# Sequence changes in a minibinder against a site-specific integrase from Acetobacter

The target was a site-specific integrase from Acetobacter; the sequence shown may be one domain of it.

Target sequence: MGIAAAALNWSWKNGEIDKQMPITLPPEGEGRQRIMTIQEIAQLWDADMPPHMRVFVALLIGTVSRPEALLQLTREQCDLTHGIIDLNPPGRERTKKRRPRVPMAHFLRPIIEAAGPGSLITYHGKPIAKINKTWRAVRRNAGLPEEIVPYTIRHTMATELITRGVPDIEVATFMGHAMPNLRTTGRYVHVRPDYLSNARKVIDEIASAIDRAATQSMVNLNMRAIRVLDDHAEGKEPTADAPENLGFLPL

Starting binder sequence: MTPLEKVLRDIREEYPELVGLLSVKQASDDVIVAKLKNQHMRLWVYMILFKYVRKEFGRDLRIRFR

Co-folded model of the target and the binder:
């Protein structure tokens, strides 16, 4: 029964009460704590969905961020040279809902390399403000239960990271939780040169697992890193009088 | 028809609004290069291309924009 576990969790938050007796935590719906399996995420990915929703789902998995942050995310916030995605757009003030700088999951690199200027998630070249109606359609196409919302993917990723041994502090940082100043030791990951590297590695492992579970020939999450450094340009683009369309087939 | 020509056929059928905005070539066995007139559509078009390239080639190719 979920009530007993919720009561213990609430008691721990209140400290001294933990020592005396458990107290009842607020009721929670099973959907709020719903965790997806790898197979369910693959089922979602295999579903028919608009191309911008594929970008949205890939970014949800790879950044573990809140949906609204992804709808605002621009190519300019992504640093391919250093492999960093800064989820906080220029000029946004910090709030309790922090938008961290996270390492770019390797499976996202081909997507970010392909992106044009401005918002990553666009429909006919224009950013979109909401995805709720489209999400419900995609969820239905995937045959997934109604309680599965975009936040379910974020919750699933956080749980998978912890289960696979990523330190809690890395997961909290990736989630954009306020940096704890409650710890005074230098043991935590943010004092190390490779902070968040465990989370990034495990995110890519999870993406690979999803890719292997997906059964449709649509778009897979594991867009395999392509040897970008070995892929030299075909040379400089021709000048104005050169045959710009040489070898190109028009749509 | 070549696989690339089939990709273009598929896209033309589902996304007629891209006619005149997109052209592609196969630069190598593993690389497709695309030209797109509206750069804000890049990632949207990337996902469309990825879908139909996988369908018609039976494997993933690298897609780059010029």
């Amino acid at each position: 029964m979920g009530i007993a576990a919720a009561a213990l969790n609430w008691s721990w938050k209140n400290g001294e009460i933990d020592k005396q007796m458990p107290i009842t935590l607020p009721p929670e719906g099973e959907g709020r704590q719903r965790i997806m399996t790898i197979q369910e995420i693959a089922q979602l990915w295999d579903a028919d969905m608009p191309p911008h929703m594929r970008v949205f789902v890939a970014l949800l998995i790879g950044t573990v961020s809140r949906p609204e942050a992804l709808l605002q995310l621009t190519r300019e916030q992504c640093d391919l040279t250093h492999g960093i995605i800064d989820l906080n757009p220029p000029g946004r003030e910090r709030t309790k809902k922090r938008r961290p700088r996270v390492p770019m999951a390797h499976f996202l690199r081909p997507i970010i390399e392909a992106a044009g200027p401005g918002s990553l998630i666009t429909y006919h070249g224009k950013p979109i403000a909401k995805i709720n109606k489209t999400w419900r359609a995609v969820r239905r196409n995937a045959g997934l239960p109604e309680e599965i919302v975009p936040y379910t993917i974020r919750h699933t990723m956080a749980t998978e990271l912890i289960t696979r041994g990523v330190p809690d502090i890395e997961v909290a940082t990736f989630m954009g939780h306020a940096m704890p100043n409650l710890r005074t030791t230098g043991r935590y990951v943010h004092v190390r040169p490779d902070y968040l590297s465990n989370a990034r590695k495990v995110i890519d492992e999870i993406a690979s697992a999803i890719d292997r579970a997906a059964t449709q020939s649509m778009v897979n999450l594991n867009m395999r890193a392509i040897r970008v450094l070995d892929d030299h340009a075909e040379g400089k683009e021709p000048t104005a009088d050169a045959p710009e369309n040489l070898g190109f087939l028009p749509l | 028809m070549t696989p690339l020509e089939k990709v273009l056929r598929d896209i033309r059928e589902e996304y007629p609004e891209l006619v005149g905005l997109l052209s592609v070539k196969q630069a190598s066995d593993d690389v497709i290069v695309a030209k797109l007139k509206n750069q804000h559509m890049r990632l949207w078009v990337y996902m469309i291309l990825f879908k139909y390239v996988r369908k018609e080639f039976g494997r993933d190719l690298r897609i780059r924009f010029r």

No assay was run: the structures, like every effect on binding, are a model's predictions.

## Lys25→Ala / Val31→Leu

Both changes fell in the binder's first two strands. Lys25, in strand 1, packed against the target's Gly247 and Phe248, while Val31, in strand 2, had no steady contact with the target. So, the Lys25→Ala / Val31→Leu variant versus the running best, here the starting design: the variant was predicted to bind tighter. Both changes were carried forward. Ala25 lay against Leu246 and Phe248, and Leu31 made only slight contact with Asp241. Nearby, the binder's Ala27 and Val33 both gained Leu246, and Arg54 gained Met218. A small apolar side chain probably suited this greasy stretch of the target better than a charged one, although the two changes were not tested apart.

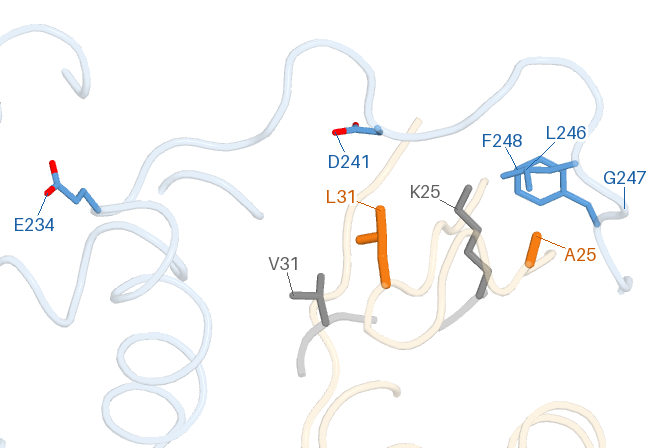
Close-up of Lys25→Ala and Val31→Leu, with the old side chains in gray, the new ones in orange and target residues, including Leu246, Gly247 and Phe248, in blue. Only one of the repeated predictions is pictured each time, with dashes for its possible hydrogen bonds; only those that persist from model to model count as bonds in the text.

## Ile11→Asp / Leu22→Ile

Ile11, in helix 1, packed against the target's Leu251. Leu22, in strand 1, touched the same leucine and also paired with it backbone to backbone. In the presence of Ile11→Asp / Leu22→Ile, predicted binding to the target appeared greatly diminished, and neither change was kept. The model settled on no reliable placement for this variant, so its new contacts could not be read. The likelier culprit was Asp11, which would set a negative charge against an apolar leucine; Leu22→Ile was much the milder swap.

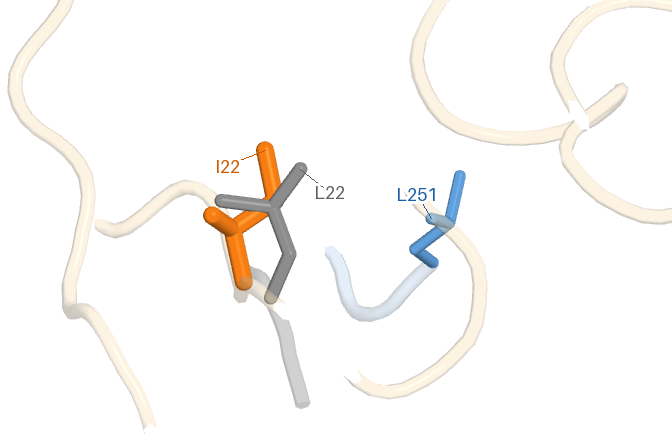
Close-up of Leu22→Ile beside the target's Leu251, with the variant laid onto the earlier design's pose.

## Val19→Leu / Ala27→Arg / Phe65→Val

Val19, in a loop, packed against Leu251 of the target. Ala27, in strand 1, sat against Leu246, and Phe65, in strand 3, made light contact with Ala114. Outcome of Val19→Leu / Ala27→Arg / Phe65→Val: the changes were predicted to destabilize the complex with the target, and the running best stood. Leu19 kept Leu251, Arg27 moved to Phe248, and Val65 lost its light contact. The binder's Lys35 gained a hydrogen bond to Asn245, but Ala25 and Val33 both lost Leu246, and Trp44 lost His52. The long, charged Arg27 was probably a poor substitute for a small alanine beside Leu246.

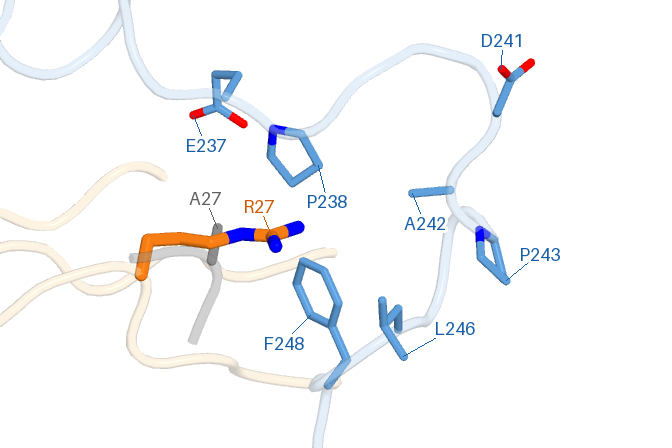
Close-up of Ala27→Arg, with target residues including Asp241, Leu246 and Phe248.

## Phe50→Met / Arg62→Ile

Phe50, in helix 2, only grazed the target's Asn220 in the running best, and Arg62, in strand 3, had no steady contact. The Phe50→Met / Arg62→Ile variant of the binder gained affinity, according to the prediction, and both changes were carried forward. Met50 packed against Val219 and Met223, and Ile62 against Ile226 and Asp230. The binder's Asp60 now formed a hydrogen bond to Asn220 and touched Ile226. One blemish was that Arg64 came near the target's Arg227, which has the same charge. The likely benefit was that two apolar side chains met largely apolar neighbors; their separate shares are unknown.

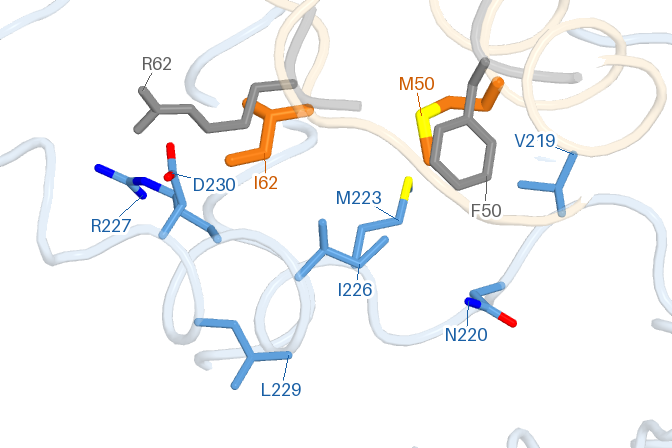
Close-up of Arg62→Ile and Phe50→Met, with target residues including Val219, Met223, Ile226 and Asp230.

## Leu8→Lys / Ala25→Tyr / Tyr46→Asp

Leu8, in helix 1, packed against the target's Leu249 and Leu251. Ala25, in strand 1, lay on Leu246 and Phe248, and Tyr46, in helix 2, on Ala114 and Met223. Here Leu8→Lys / Ala25→Tyr / Tyr46→Asp was examined. Binding to the target was predicted to be severely diminished by it, and the running best was retained. No dependable pose emerged from which to read contacts. Lys8 and Asp46 would each have placed a charge among apolar target residues, which probably contributed, but the three changes cannot be ranked.

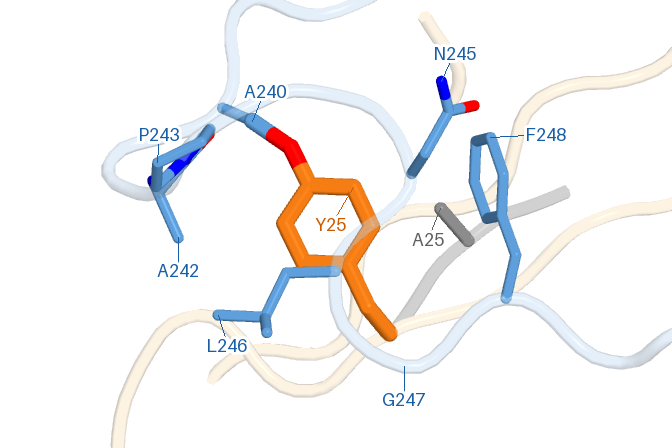
Close-up of Ala25→Tyr, with target residues including Leu246, Gly247 and Phe248.

## Val19→Ala / Leu21→Ser / Ile62→Asp

Val19 packed against the target's Leu251, and its loop neighbor Leu21 had no steady contact. Ile62, in strand 3, lay against Ile226 and Asp230. Model output for Val19→Ala / Leu21→Ser / Ile62→Asp: heavily impaired binding to the target, so none of the changes was adopted. Again the model gave no trustworthy placement. Asp62 is a plausible contributor, since it would bring a negative charge close to the target's own Asp230.

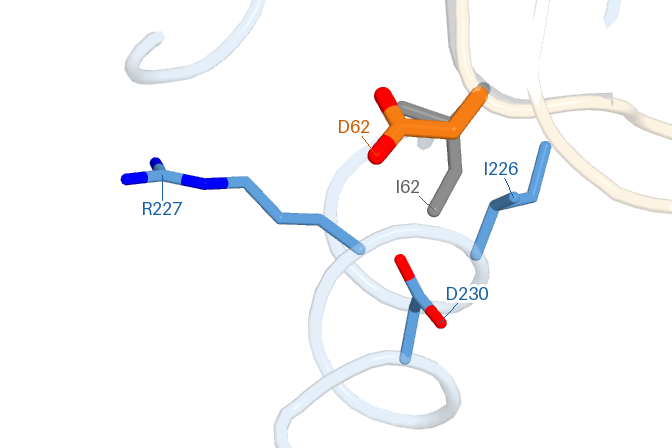
Close-up of Ile62→Asp near the target's Ile226, Arg227 and Asp230, with the variant laid onto the earlier design's pose.

## Val33→Leu / Lys51→Val

Val33, in strand 2, packed against the target's Leu246 and Phe248. Lys51, in helix 2, formed a salt bridge with Asp48. So, the Val33→Leu / Lys51→Val variant versus the running best: the variant was predicted to bind far weaker, and the running best was unchanged. Its pose was too uncertain to show new contacts. Valine has no charge with which to answer Asp48, so the lost salt bridge may explain part of the drop. Whether the extra bulk of Leu33 also mattered was not isolated.

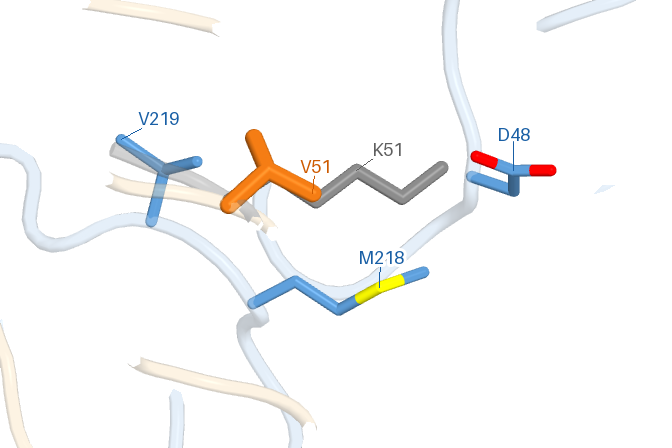
Close-up of Lys51→Val, with the target's Asp48, Met218 and Val219 and the variant laid onto the earlier design's pose.

## Leu8→Val / Val33→Glu

Leu8 packed against the target's Leu249 and Leu251, and Val33 against Leu246 and Phe248. In the presence of Leu8→Val / Val33→Glu, predicted binding to the target appeared greatly diminished, and both changes were dropped. Val8 kept both leucines, whereas Glu33 kept only Phe248. Side chains of the binder's Arg12 and Arg42 gained hydrogen bonds to the backbone of Pro250 and Ala115, but Tyr46 and Met50 lost Met223. A charge at position 33, among apolar residues, is the likelier cause, though the contacts alone do not account for so large a drop.

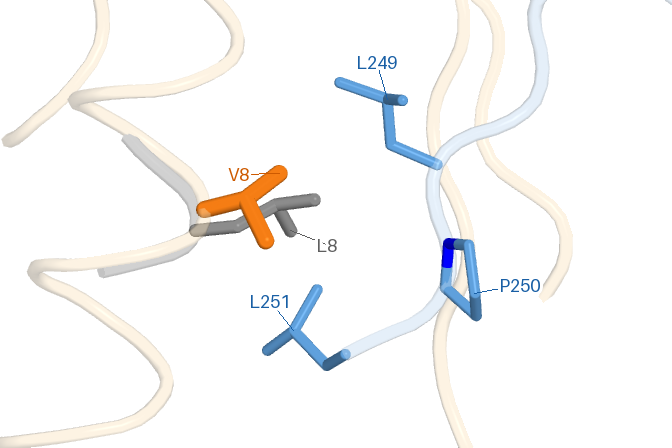
Close-up of Leu8→Val, with the target's Leu249, Pro250 and Leu251.

## Leu8→Ile / Leu43→Glu

Leu8 again lay against the target's Leu249 and Leu251. Leu43, in helix 2, was surrounded by Val55, Ile111, Ala114, Ala115 and Leu120. Outcome of Leu8→Ile / Leu43→Glu: the changes were predicted to strongly destabilize the complex with the target, and the running best stayed in place. No firm pose was obtained. The probable reason was Glu43, whose negative charge would have had only apolar side chains around it.

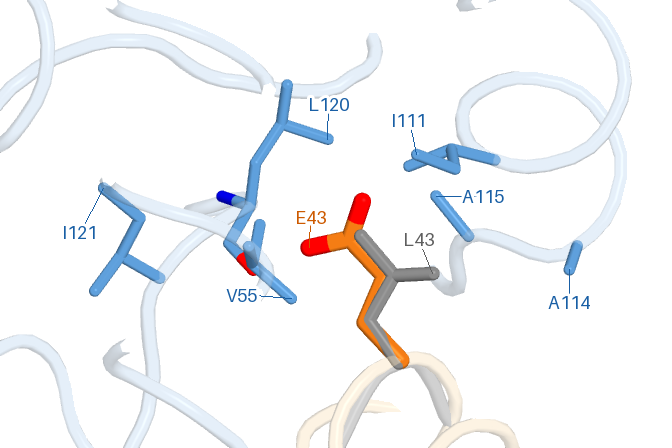
Close-up of Leu43→Glu, with target residues including Val55, Ile111, Ala115 and Leu120 and the variant laid onto the earlier design's pose.

## Tyr15→Leu / Leu43→Ile / Lys51→Glu

Tyr15, in a loop, packed against the target's Pro51. Leu43 filled the apolar site just described, and Lys51 held its salt bridge with Asp48. The Tyr15→Leu / Leu43→Ile / Lys51→Glu variant of the binder lost a great deal of affinity in the prediction, and its changes were not kept. The pose could not be trusted. Glu51 would have turned an attraction to Asp48 into a repulsion, a likely part of the loss, but the other two changes cannot be cleared.

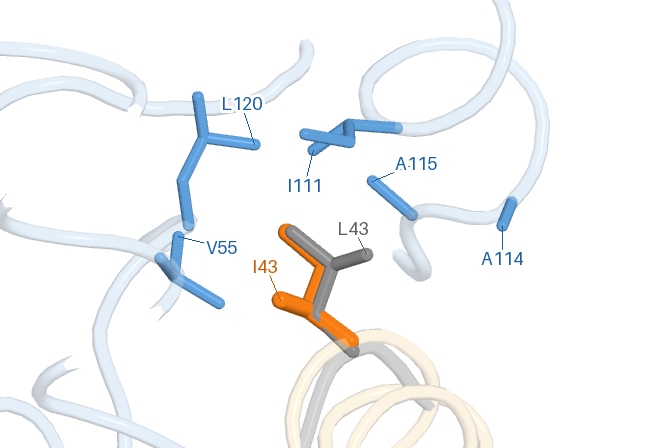
Close-up of Leu43→Ile, with the target's Val55, Ile111, Ala114, Ala115 and Leu120 and the variant laid onto the earlier design's pose.

## Leu8→Val / Leu36→Val / His40→Arg

Leu8 packed against the target's Leu249 and Leu251, and Leu36, in strand 2, touched nothing steadily. His40, in a loop, did more: its side chain bonded to the backbone of Pro117, its own backbone bonded to Thr122, and it packed against Pro117 and Gly125. Here Leu8→Val / Leu36→Val / His40→Arg was examined. Binding to the target was predicted to be severely diminished by it, and the running best held. The binder shifted on the target. Val8 kept its two leucines, but Arg40 had no steady contact, and Met41, Trp44 and Met50 each lost one. Loss of the hydrogen bonds at position 40 was the likeliest reason.

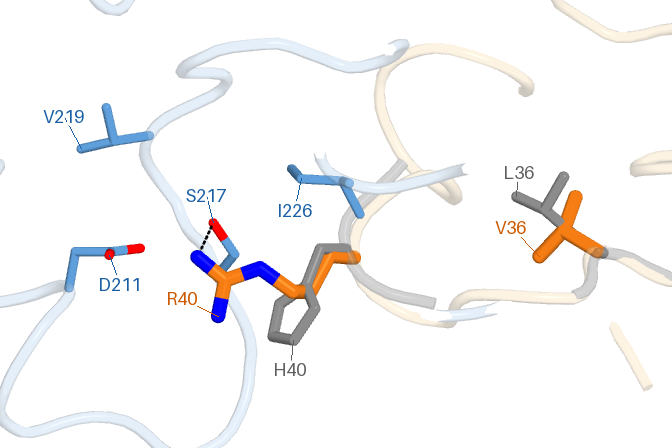
Close-up of His40→Arg and Leu36→Val, with the target's Asp211, Ser217, Val219 and Ile226 and the old binder laid onto the new pose.

## Ile48→Val / Arg54→Phe / Phe65→Leu

Ile48, in helix 2, packed against the target's Pro51. Arg54, near the end of the same helix, lay on Met218 and formed a hydrogen bond to Asn220, and Phe65 made light contact with Ala114. Model output for Ile48→Val / Arg54→Phe / Phe65→Leu: heavily impaired binding to the target, so the running best was kept. Val48 and Leu65 preserved the old contacts, while Phe54 moved to Gln216 and Ser217. The binder's Gln39, Trp44 and Tyr46 each lost a contact. Phenylalanine's side chain cannot form the hydrogen bond that Arg54 made to Asn220, which probably counted against it.

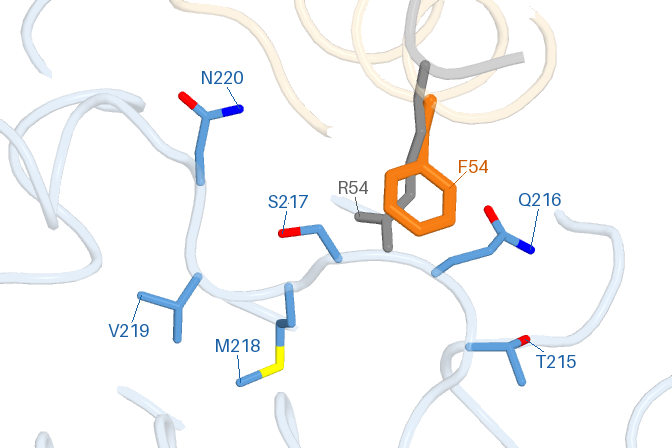
Close-up of Arg54→Phe, with target residues including Gln216, Ser217, Met218 and Asn220.

## Val33→Ile / Trp44→Glu / Met47→Phe

Val33 packed against the target's Leu246 and Phe248. Trp44, in helix 2, lay on Pro51, His52 and His124, and Met47, one turn further along, on Pro51, Arg54, Val55, Ile111 and Met223. So, the Val33→Ile / Trp44→Glu / Met47→Phe variant versus the running best: the variant was predicted to bind tighter. All three changes were carried forward. Ile33 added Ala242 to its contacts, and Phe47 exchanged Met223 for Val219. The side chain of Glu44 formed hydrogen bonds to Thr122 and to the backbone of His124 and Gly125, where Trp44 had only packed. Those new polar contacts probably helped, although no variant separated the three changes.

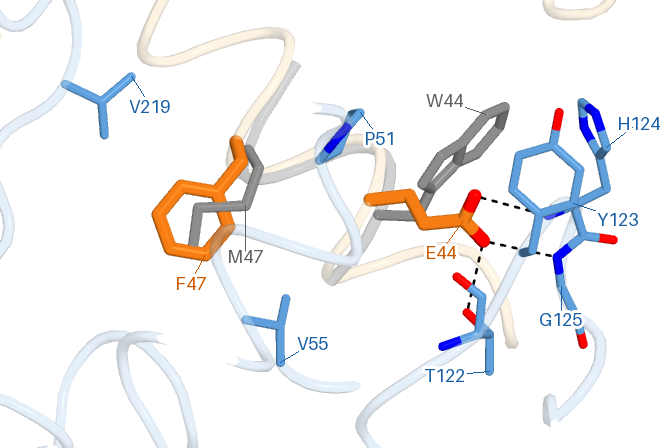
Close-up of Met47→Phe and Trp44→Glu, with target residues including Pro51, Val55, Thr122, His124 and Gly125.

## Asp60→Val / Arg64→Phe

Asp60, in a loop, formed a hydrogen bond to the target's Asn220 and touched Ile226. Arg64, in strand 3, made slight contact with Pro238. In the presence of Asp60→Val / Arg64→Phe, predicted binding to the target appeared greatly diminished, and neither change was adopted. The pose shifted: Val60 had no steady contact, and Phe64 took up Ala114 as the neighboring Phe65 lost it. Valine's side chain cannot form a hydrogen bond to Asn220, which offers a partial explanation.

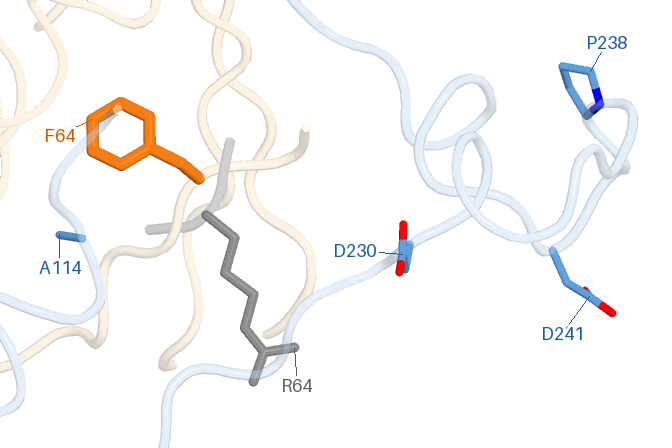
Close-up of Arg64→Phe, with the target's Ala114, Asp230, Pro238 and Asp241.

## Ile33→Val / Leu43→Ile

Ile33 packed against the target's Ala242, Leu246 and Phe248, and Leu43 against Val55, Ile111, Ala114, Ala115 and Leu120. Outcome of Ile33→Val / Leu43→Ile: the changes were predicted to strongly destabilize the complex with the target, and the running best remained. Val33 lost only Ala242, whereas Ile43 was left with slight contact to Phe107 in a shifted pose. Val33 had also served in earlier running bests, so suspicion falls on Ile43. It is as apolar as leucine but differently shaped, and probably fitted the site less well.

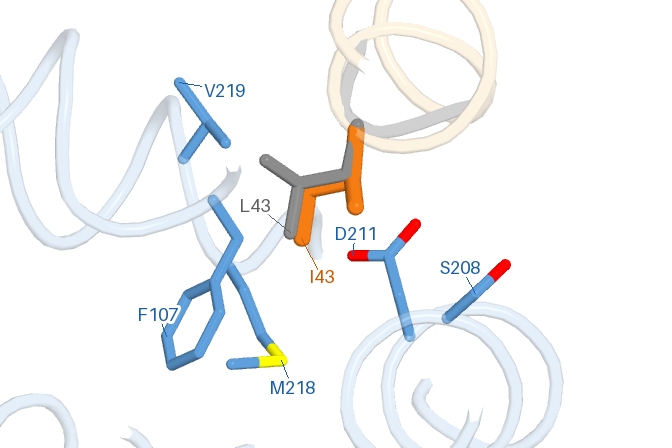
Close-up of Leu43→Ile, with target residues including Phe107, Ser208 and Met218 and the old binder laid onto the new pose.

## Leu4→His / Arg42→Phe

Leu4, in helix 1, packed against the target's Leu249. Arg42, at the start of helix 2, lay along Ala114, Ala115 and Gly116. The Leu4→His / Arg42→Phe variant of the binder lost a great deal of affinity in the prediction, and both changes were discarded. With no dependable pose, the contacts leave the result unexplained. Histidine is more polar than leucine and so a likely poorer match for Leu249, but the effect of Phe42 remains open.

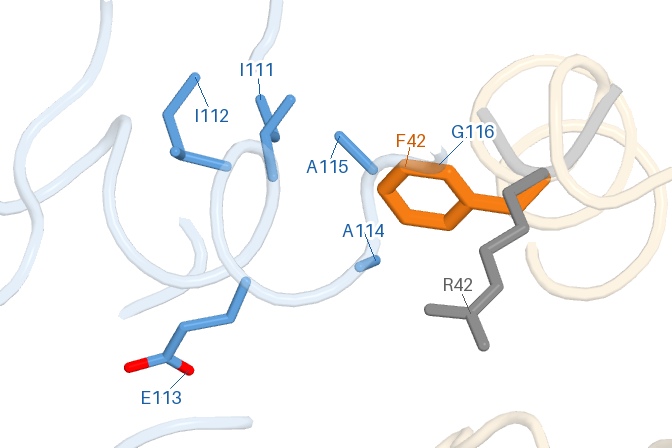
Close-up of Arg42→Phe, with target residues including Ala114, Ala115 and Gly116 and the variant laid onto the earlier design's pose.

## Arg12→Met / Asp60→Ser

Arg12, in helix 1, packed against the target's Leu251, and Asp60 held its hydrogen bond to Asn220 and its contact with Ile226. Here Arg12→Met / Asp60→Ser was examined. Binding to the target was predicted to be severely diminished by it, and the running best was retained. Met12 kept Leu251, but Ser60 touched Leu221 instead of its former partners. The shorter, uncharged serine probably could not replace Asp60, though the lost contacts seem modest beside the size of the drop.

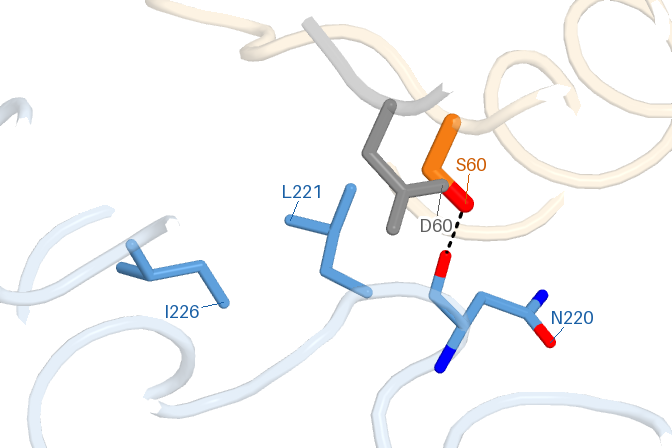
Close-up of Asp60→Ser, with the target's Asn220, Leu221 and Ile226.

## Val19→Leu / Gly20→Leu / Asp30→Glu

Val19 packed against the target's Leu251, its neighbor Gly20 made slight contact with the same residue, and Asp30, in the loop between the first two strands, touched nothing steadily. Model output for Val19→Leu / Gly20→Leu / Asp30→Glu: heavily impaired binding to the target, and none of the changes was kept. The binder took up a different pose in which none of the three residues had a steady contact. Leu19 had kept Leu251 in an earlier variant, so the bulk added at Gly20 is the likelier cause, though this was not isolated.

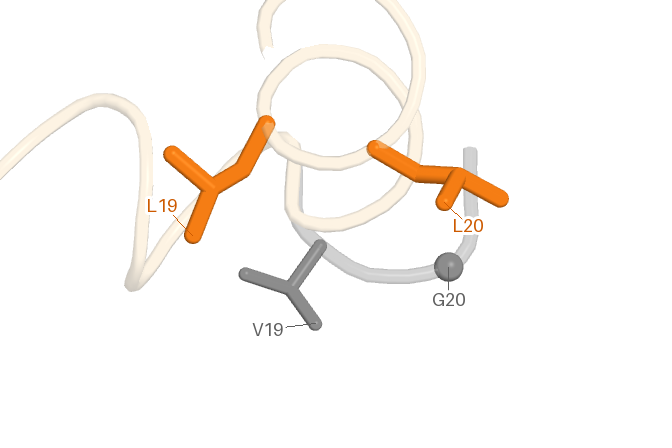
Close-up of Val19→Leu and Gly20→Leu, with the old binder laid onto the new pose and no target residue close enough to be drawn.

## The final design

The best design overall was the Val33→Ile / Trp44→Glu / Met47→Phe variant, which also carried Lys25→Ala, Val31→Leu, Phe50→Met and Arg62→Ile. It was predicted to bind far better than the starting design.

Final binder sequence: MTPLEKVLRDIREEYPELVGLLSVAQASDDLIIAKLKNQHMRLEVYFILMKYVRKEFGRDLIIRFR

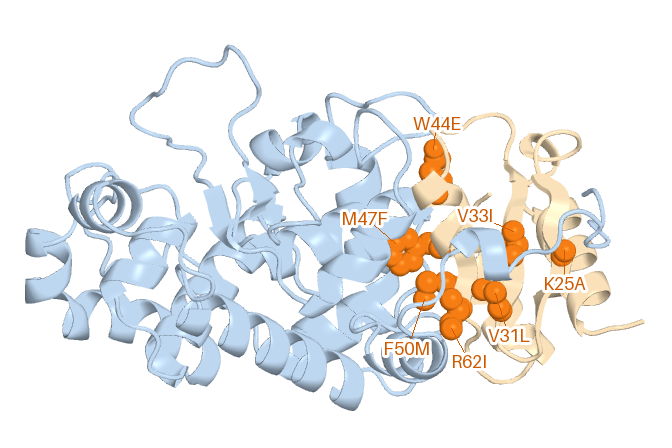
The whole final complex, with the target in pale blue, the binder in pale orange and the side chains that differ from the start as orange spheres.

## What this target wants from a binder

The predictions favored an apolar binder face with a few well-placed polar groups. Leu4, Leu8, Ile11, Val19 and Leu22 covered the target's Leu249 and Leu251, and apolar side chains are the safer choice there. Valine at position 8 kept its contacts, but was tried only in losing combinations. Beside Leu246 and Phe248, small or branched apolar residues served best: alanine at 25 and 27, and valine or isoleucine at 33. Arginine at 27 and glutamate at 33 both appeared in weaker variants.

In helix 2, the site lined by Val55, Ile111 and Leu120 favored leucine at position 43; both variants with isoleucine and the one with glutamate fared far worse. Phe47 and Met50 extended this apolar contact.

Polar side chains paid where they had a partner: His40 and Glu44 along the loop from Pro117 to Gly125, Lys51 with Asp48, and Arg54 and Asp60 with Asn220. Every replacement tried at 40, 51, 54 and 60 came with a large predicted loss, though always alongside other changes.

The predictions therefore advise against unpaired charge on the apolar surfaces, negative charge near Asp48 or Asp230, and, more tentatively, bulk at Gly20.